A nanobody against a helical face of a bacterial nucleotidyltransferase

The surface this nanobody covers on its target, a bacterial nucleotidyltransferase, is mostly helical. A stretch near the start of the chain and another near its end come together there, presenting a mix of hydrophobic, polar and charged side chains.

Target sequence: MADTIVLGINLAPLQSAFKKFEQFRLHILDEQDRAGAIQAFEFCFELSWKTIKRILFQKGIDVRSPRDAFREAAANELIRDPKIWFQFIEKRNLTSHTYQEATALEIEKIFPLFSAEITHLLQQLIALHE

Starting nanobody: QVQLQESGGGLVQPGGSLRLSCAASGLTSRIATMGWFRQAPGKEREFVAMINTVVGVTDYADSVKGRFTISRDNGKNTVYLQMDSLKPEDTAVYYCAADPRTDLRRNFRSPTVSWGQGTQVTVSS

Folding the sequences together gives this model.
Amino acid sequence: MADTIVLGINLAPLQSAFKKFEQFRLHILDEQDRAGAIQAFEFCFELSWKTIKRILFQKGIDVRSPRDAFREAAANELIRDPKIWFQFIEKRNLTSHTYQEATALEIEKIFPLFSAEITHLLQQLIALHE
Amino acid sequence: QVQLQESGGGLVQPGGSLRLSCAASGLTSRIATMGWFRQAPGKEREFVAMINTVVGVTDYADSVKGRFTISRDNGKNTVYLQMDSLKPEDTAVYYCAADPRTDLRRNFRSPTVSWGQGTQVTVSS
């Protein structure tokens, strides 16, 4: 399958990270599965904001933080609502505390929303290629 | 305003195979997930399979795992359900579904879900 290149940026790393996250989150049976899904969430989140930053840079917009990236992405119709993505920042920051089962379960609660928002982001980025 | 057209249903003997197709048209750019549900007479509509339209990750009901395979046509909004090792218990009307969200299995009752008219699958000796 050929890579999707948008404004000179290869989407394959983000697509691969999201695919892994989807595979893991849909089949959580125990604590080990949950830890793997949380790690996949971490990687997918980091790639999403870096991909947004690179796309925005090609549009002449230089952002310096994830929060700025999400505000500009929303203004540029790449994401629906920066406040939703601010929640993802909060959950990303909790991932260093997943030795507590309650914290891991709390992070898992955001997974369906995160999946929907990454799917939308990828749809918007692919539409730019067209 | 997504329109869904199923095809491929029919009568088959136990152990046989069928391939269902579902073509989506209209505002297809908003479809995040497509899937299949089924409804036997006197029973509730139940989830069969779904696929993410961007990355192709699939999910299946336990009752069909290993026998059914959902797939999609690259670059088109058509999904397929390959049904192998069919059992009388698989007899139902099969419905294609499309949703702008990725949680089709849990939220199929939402008004955001578009449905096809259904295709009959009958497994009988």
């Amino acid at each position: 399958m050929a890579d999707t290149i948008v404004l000179g940026i290869n989407l394959a790393p983000l697509q691969s990270a999201f695919k892994k996250f989807e595979q893991f989150r849909l089949h959580i049976l125990d604590e080990q599965d949950r830890a793997g899904a949380i790690q996949a969430f971490e990687f997918c989140f980091e790639l999403s904001w870096k991909t947004i930053k690179r796309i925005l840079f090609q549009k002449g917009i230089d952002v310096r933080s994830p929060r700025d990236a999400f505000r500009e992405a929303a203004a540029n119709e790449l994401i629906r609502d920066p406040k939703i993505w601010f929640q993802f920042i909060e959950k990303r920051n909790l991932t260093s505390h997943t030795y507590q089962e309650a914290t891991a379960l709390e992070i898992e609660k955001i997974f369906p929303l995160f999946s929907a928002e990454i799917t939308h982001l990828l749809q918007q980025l692919i539409a730019l290629h067209e | 305003q997504v329109q869904l057209q199923e095809s491929g249903g029919g009568l088959v003997q136990p152990g046989g195979s069928l391939r269902l197709s579902c073509a989506a048209s209209g505002l297809t750019s908003r479809i995040a997930t497509m899937g299949w549900f089924r409804q036997a007479p006197g029973k509730e509509r139940e989830f069969v399979a779904m696929i993410n339209t961007v990355v192709g990750v699939t999910d299946y009901a336990d009752s069909v795992k290993g026998r059914f395979t959902i797939s999609r046509d690259n670059g088109k909004n058509t999904v397929y359900l390959q049904m192998d090792s069919l059992k009388p218990e698989d007899t139902a009307v099969y419905y294609c579904a499309a949703d702008p969200r990725t949680d089709l299995r849990r939220n199929f009752r939402s008004p955001t879900v578009s449905w096809g008219q259904g295709t009959q699958v009958t497994v009988s000796s």

Numbering runs sequentially along each chain, with no antibody scheme. All structures and binding effects here are model predictions, and experiments might show something different. Each variant is compared with its parent, the best design so far.

At the start, the binder's CDR1 hydrogen-bonds to target Gln123 through the backbone of Ile31. In CDR2, Asn52 hydrogen-bonds to target Thr119, while Val54, Val55 and Val57 lie across target Gln15, Phe18, Lys19, Glu22, Gln23, Leu122 and Gln123. CDR3 reaches target Ser115 through Thr102.

Thr102→Ser raises predicted affinity. Threonine hydrogen-bonds to target Ser115 and rests against Ser115 and Thr119. Serine keeps that bond, trades the Thr119 contact for Ala116, and adds a backbone hydrogen bond to target Arg25. Shedding a methyl group while keeping the hydroxyl probably lets the loop settle more comfortably. This variant becomes the parent.

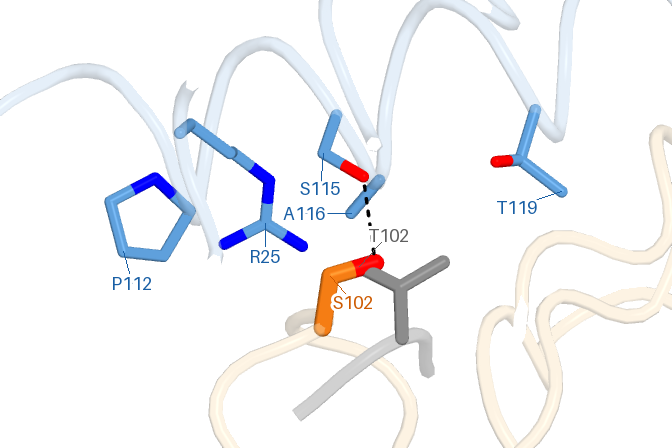
Thr102→Ser beside target Arg25, Ser115 and Ala116, with the old side chain gray, the new one orange and target residues blue. The close-ups each come from a single predicted structure, whose polar contacts are dashed; the text goes by what most predictions agree on, which may be fewer bonds.

Thr53→Leu + Arg101→Ile + Ser102→Trp is inferior by the score. Leucine cannot make the hydrogen bond from binder Thr53 to target Gln123, and either residue at 101 only grazes target Ala116. Tryptophan bonds to target Glu22 and Ser115 but loses the backbone bond to Arg25. Binder Ala32, Val57 and Asp103 also lose packing, which suggests a wider shift, though no one mutation can be blamed.

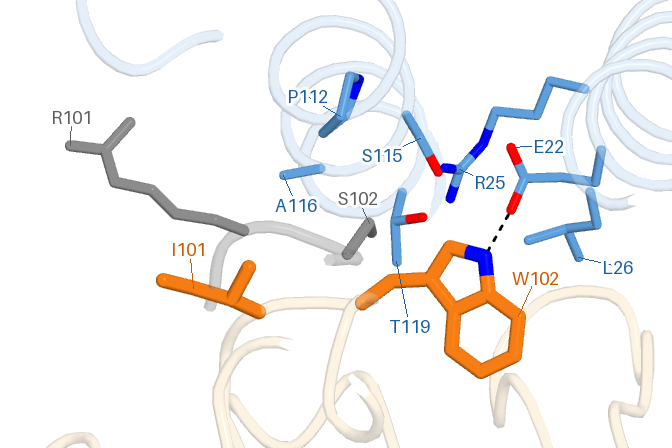
Ser102→Trp and Arg101→Ile near target Glu22, Arg25, Ser115 and Ala116.

With Arg30→Asp + Asn52→Met + Val57→His, the modelled interaction gets much weaker. No reliable placement is found for the binder, so only the old contacts offer clues. Methionine cannot reproduce the amide's bond to target Thr119, and histidine puts a larger, polar ring where valine fits against target Lys19, Glu22 and Gln23.

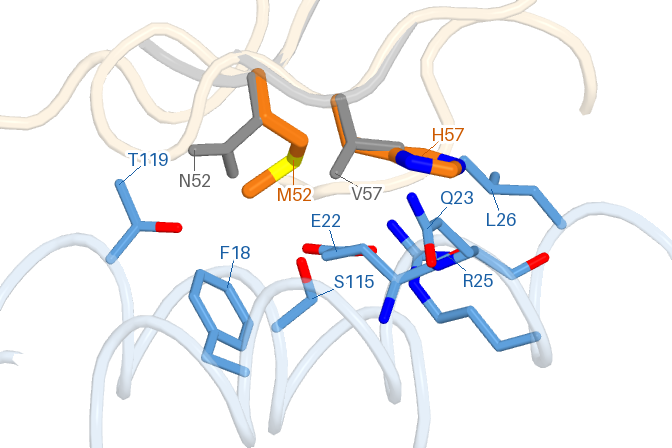
Asn52→Met and Val57→His overlaid on the parent's pose, near target Glu22, Gln23 and Thr119.

Arg30→Ser is expected to be a stronger binder. The arginine only brushes target Arg80, and serine has no persistent contact. Removing a positive charge near another may relieve repulsion, although no new contact accounts for the gain. Ser30 is carried forward.

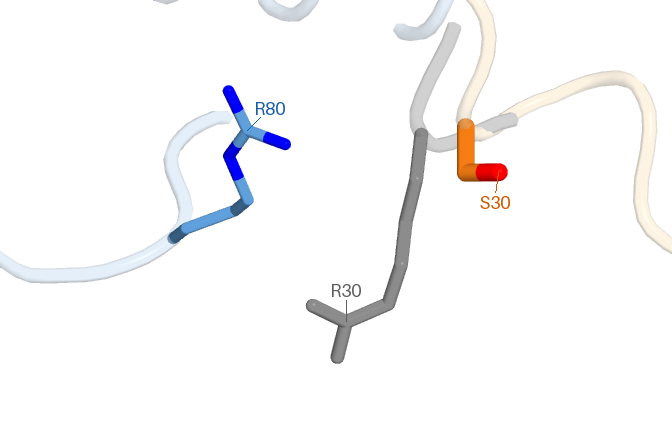
Arg30→Ser and target Arg80.

Val55→Ile + Asp59→Asn + Arg106→Lys is superior by the score. Isoleucine meets the same target residues as valine, Gln15, Phe18 and Lys19, offering them a little more hydrophobic surface. Binder Asp59 hardly reaches target Leu26 and His27, whereas asparagine packs against the first and hydrogen-bonds to the second. Neither residue at 106 has a steady partner, and binder Thr53 loses its bond to target Gln123. The contributions cannot be separated, and all three mutations enter the parent.

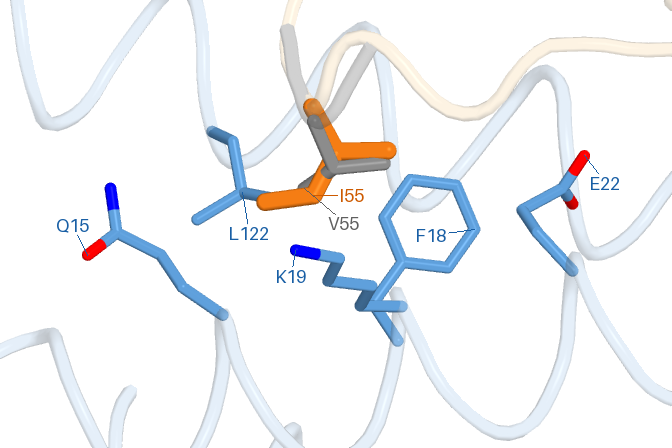
Val55→Ile beside target Gln15, Phe18 and Lys19.

For Ser102→Gln, predicted affinity is far lower. The complex no longer takes a dependable pose. Glutamine can form hydrogen bonds, but its longer side chain probably cannot reproduce serine's close fit at target Ser115 while the backbone holds Arg25.

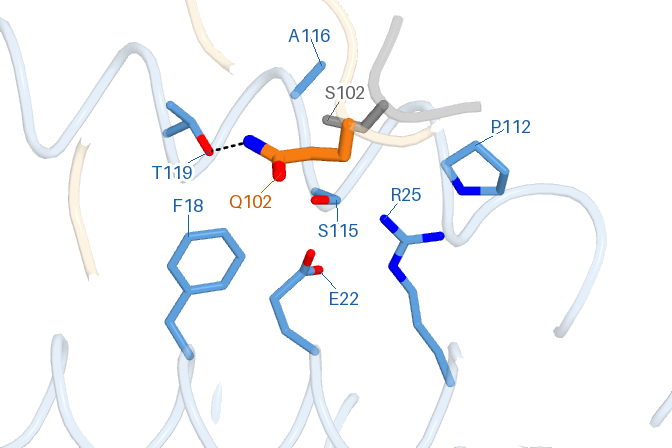
Ser102→Gln among target Arg25, Ser115, Ala116 and Thr119.

Val54→Glu + Arg101→Lys + Ser102→Arg is far inferior by the score. Again the binder's position is uncertain. Glutamate introduces a charge where valine nestles against target Thr119, Leu122 and Gln123, and arginine brings bulk and positive charge near target Arg25. Either could be costly, while the exchange at 101 is chemically mild.

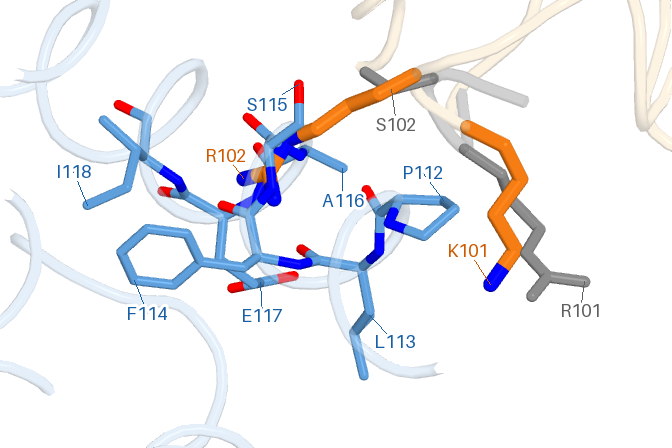
Ser102→Arg and Arg101→Lys overlaid on the parent's pose, near target Pro112, Ser115 and Ala116.

Pro100→Thr + Phe108→Pro strengthens the modelled interaction. Binder position 100 skims target Ala116 before and after, and binder position 108 has no lasting contact in either form. Elsewhere, binder Lys106 gains a salt bridge to target Glu108. Proline restricts the backbone, so removing one and adding another may reshape CDR3 and bring the lysine within reach. Both mutations are kept.

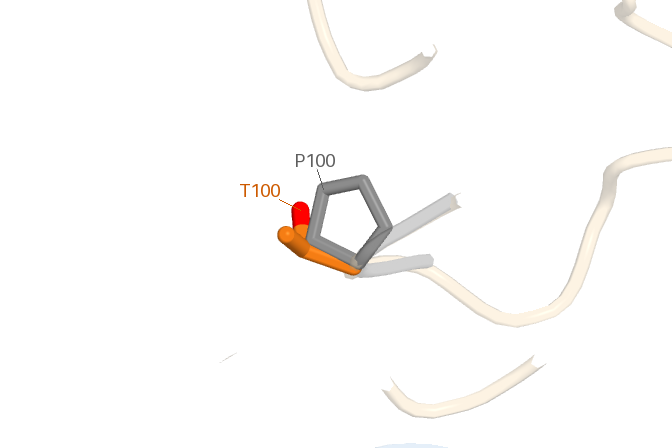
Pro100→Thr, with no target residue close enough to be drawn.

Asp103→Ile is expected to be a much weaker binder. Both side chains lie against target Pro112. Binder Ser102 gains a contact with that proline and Thr53 regains its bond to target Gln123, while Asn59 loses its bond to target His27. These exchanges do not explain so large a drop. The aspartate may help to shape its own loop.

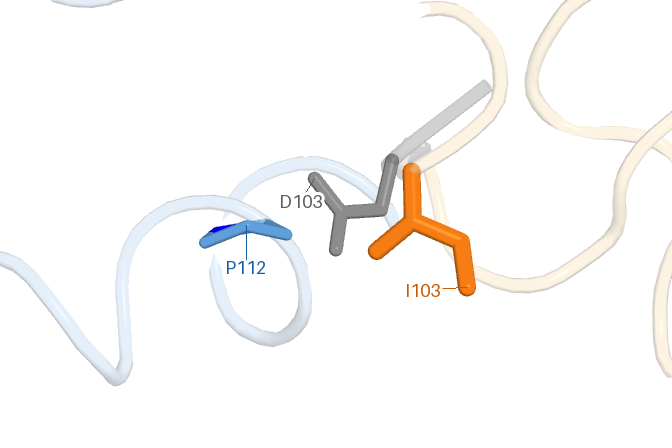
Asp103→Ile next to target Pro112.

Ser30→Val + Val54→Leu + Ser102→Arg lowers predicted affinity sharply. No trustworthy arrangement of the complex emerges. Position 30 is peripheral, and leucine keeps 54 hydrophobic, though with a different shape. Given the glutamine result, arginine at 102 is the likeliest cause, but it is not tested alone.

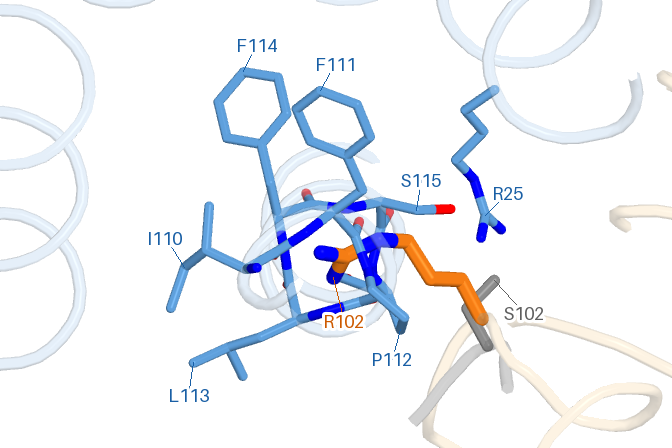
Ser102→Arg overlaid on the parent's pose, near target Arg25, Pro112 and Ser115.

Under Asp103→Met, the modelled interaction weakens greatly. Methionine makes only glancing contact with target Pro112, binder Ser102 stops packing against target Ser115, and binder Lys106 loses its salt bridge. Together with the isoleucine result, this suggests that aspartate's short, charged side chain supports CDR3 in a way these hydrophobic ones cannot.

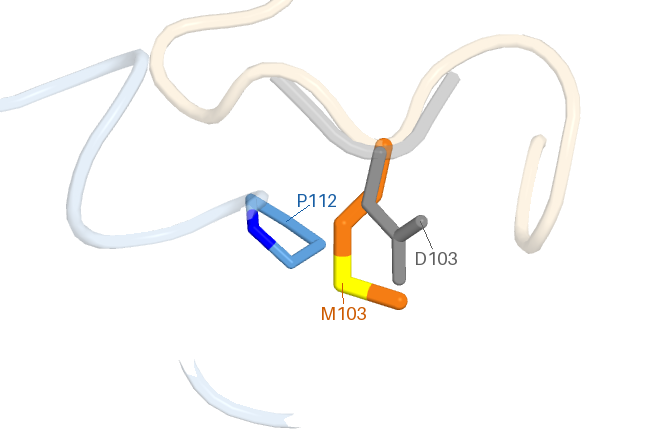
Asp103→Met next to target Pro112.

Ser29→Ala + Asn52→Asp + Thr53→Lys proves far inferior by the score. The model cannot place this binder with confidence. Binder Ser29 and Thr53 have only marginal contacts in the parent, whereas Asn52 bonds to target Thr119. Aspartate matches asparagine in size but lacks its hydrogen-bond donor and brings a negative charge near target Glu22. The long, charged lysine could also interfere.

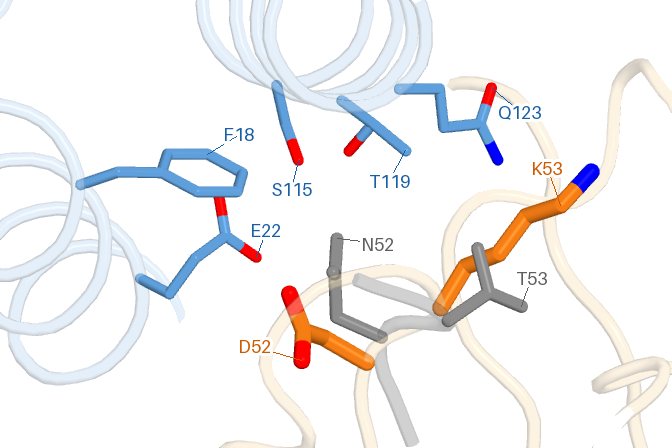
Asn52→Asp and Thr53→Lys near target Glu22, Thr119 and Gln123.

Thr53→Asn leaves predicted affinity about the same. Threonine lightly touches target Thr119 and Gln123, and asparagine brushes only Gln123. Binder Asn59 loses its bond to target His27 without evident cost, so that bond seems dispensable. The parent keeps Thr53.

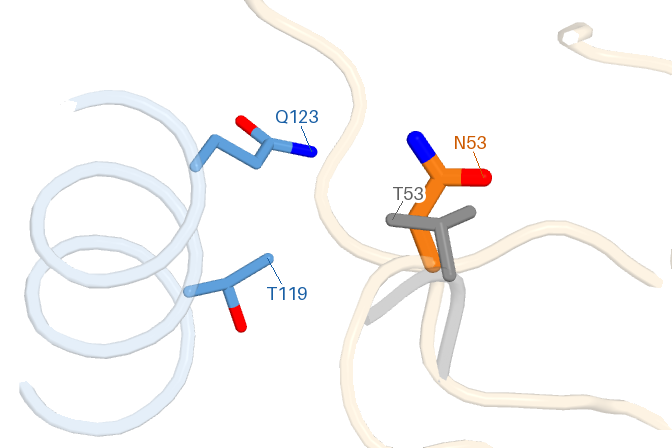
Thr53→Asn near target Thr119 and Gln123.

Arg101→Ile is level with the parent by the score. Packing moves from target Leu113 to Pro112, and binder Ser102 exchanges its packing on target Ser115 for a backbone-to-backbone hydrogen bond with Pro112. The positive charge appears unnecessary here, and this mutation probably did little to lower the earlier tryptophan variant. Arg101 stays.

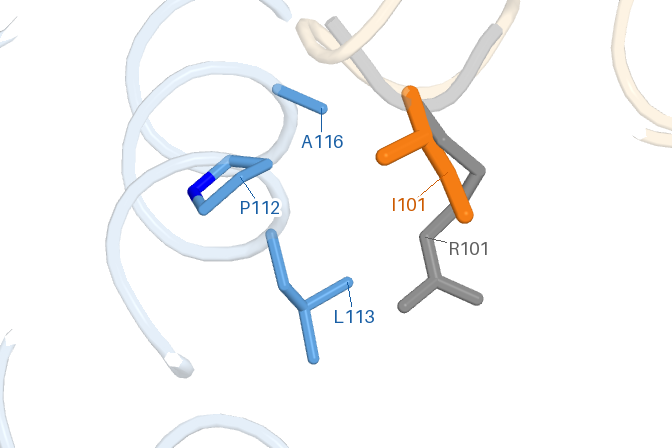
Arg101→Ile beside target Pro112, Leu113 and Ala116.

With Ser102→Asn, the design is expected to be a far weaker binder. Yet asparagine retains the contacts with target Arg25 and Ser115 and adds hydrogen bonds to the Ser115 backbone and to Thr119, while binder Asn59 lets go of target His27. The contacts do not explain the result. An amide may fit this site with strain or be costly to strip of water, so extra hydrogen bonds need not mean a better design.

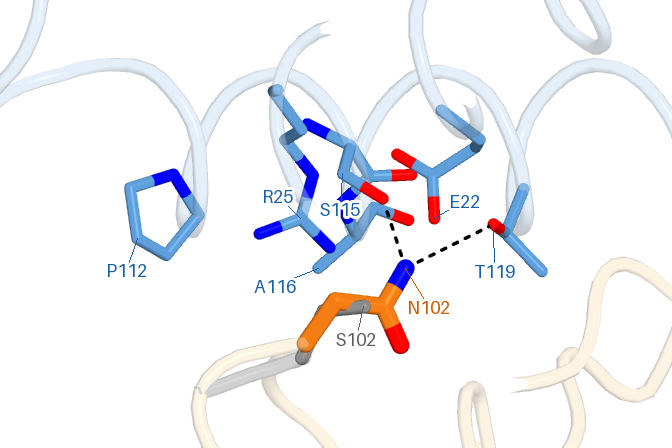
Ser102→Asn among target Arg25, Ser115 and Thr119.

Asn52→His makes the modelled interaction much weaker. Histidine keeps a hydrogen bond to target Thr119 and adds packing against it and Phe18. However, binder Ala32 comes away from target Ala116, Val54 from target Thr119, and Lys106 from target Glu108. The ring seems to gain local contact at the expense of the fit of all three loops.

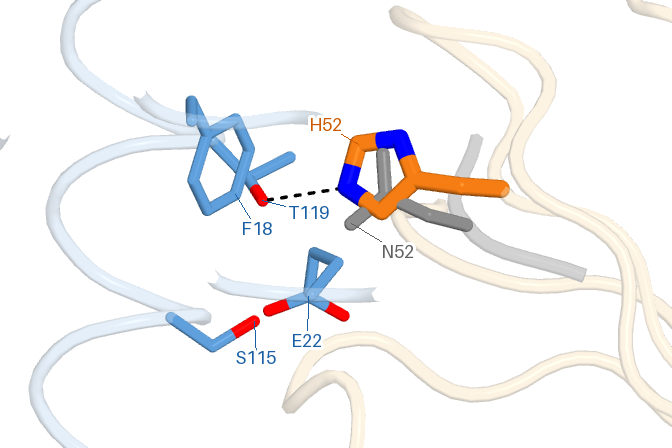
Asn52→His near target Phe18, Glu22 and Thr119.

For Ala32→Thr + Asn52→Phe + Ile55→Thr, predicted affinity falls a long way. Binder Thr32 keeps alanine's contacts with target Ala116 and Thr119. Phenylalanine gives up the Thr119 hydrogen bond and lies against target Glu22 and Leu26, while the smaller, polar Thr55 no longer reaches target Gln15. Binder Val54, Asn59 and Ser102 also lose contacts. The pattern recalls the disruption with histidine at 52, though the other mutations may contribute.

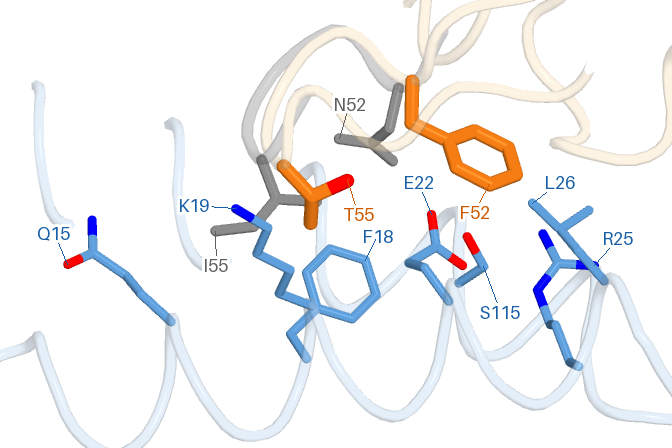
Ile55→Thr and Asn52→Phe near target Gln15, Phe18, Glu22 and Leu26.

The best design overall carries Arg30→Ser + Val55→Ile + Asp59→Asn + Pro100→Thr + Thr102→Ser + Arg106→Lys + Phe108→Pro. Its predicted affinity is far higher than that of the starting nanobody, and its interface is modelled with confidence.

Final nanobody: QVQLQESGGGLVQPGGSLRLSCAASGLTSSIATMGWFRQAPGKEREFVAMINTVIGVTNYADSVKGRFTISRDNGKNTVYLQMDSLKPEDTAVYYCAADTRSDLRKNPRSPTVSWGQGTQVTVSS

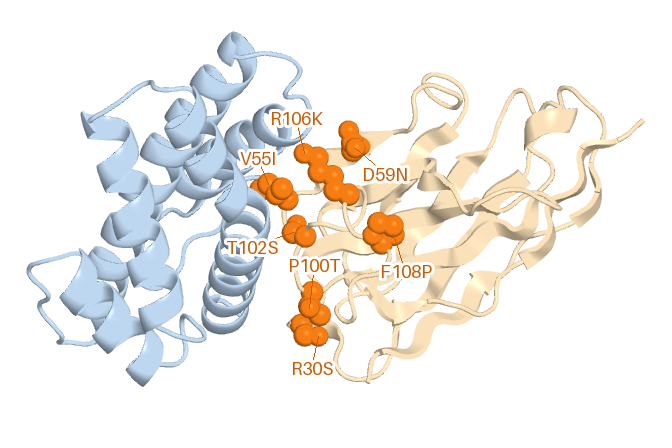
The final complex, with the target pale blue, the binder pale orange and side chains that differ from the start as orange spheres.

Against this target, the predictions favor compact polar residues at the centre of the interface: binder Ser102 against target Ser115 and Arg25, and Asn52 against target Thr119, with Asp103 beside target Pro112. Around them, the best design spreads hydrophobic Val54, Ile55 and Val57 over the target helices near Phe18, Lys19 and Leu122, and holds Ala32 and the Ile31 backbone against target Thr119 and Gln123, respectively. Asn59 near target Leu26 and Lys106 facing target Glu108 complete the rim, although each arrives in a group of mutations. Serine is preferred to arginine at binder position 30, near target Arg80, while 53 and 101 tolerate at least some change. The predictions argue against enlarging the side chains at 102 or 52 and against hydrophobic replacements at 103, even when the new residue makes additional contacts.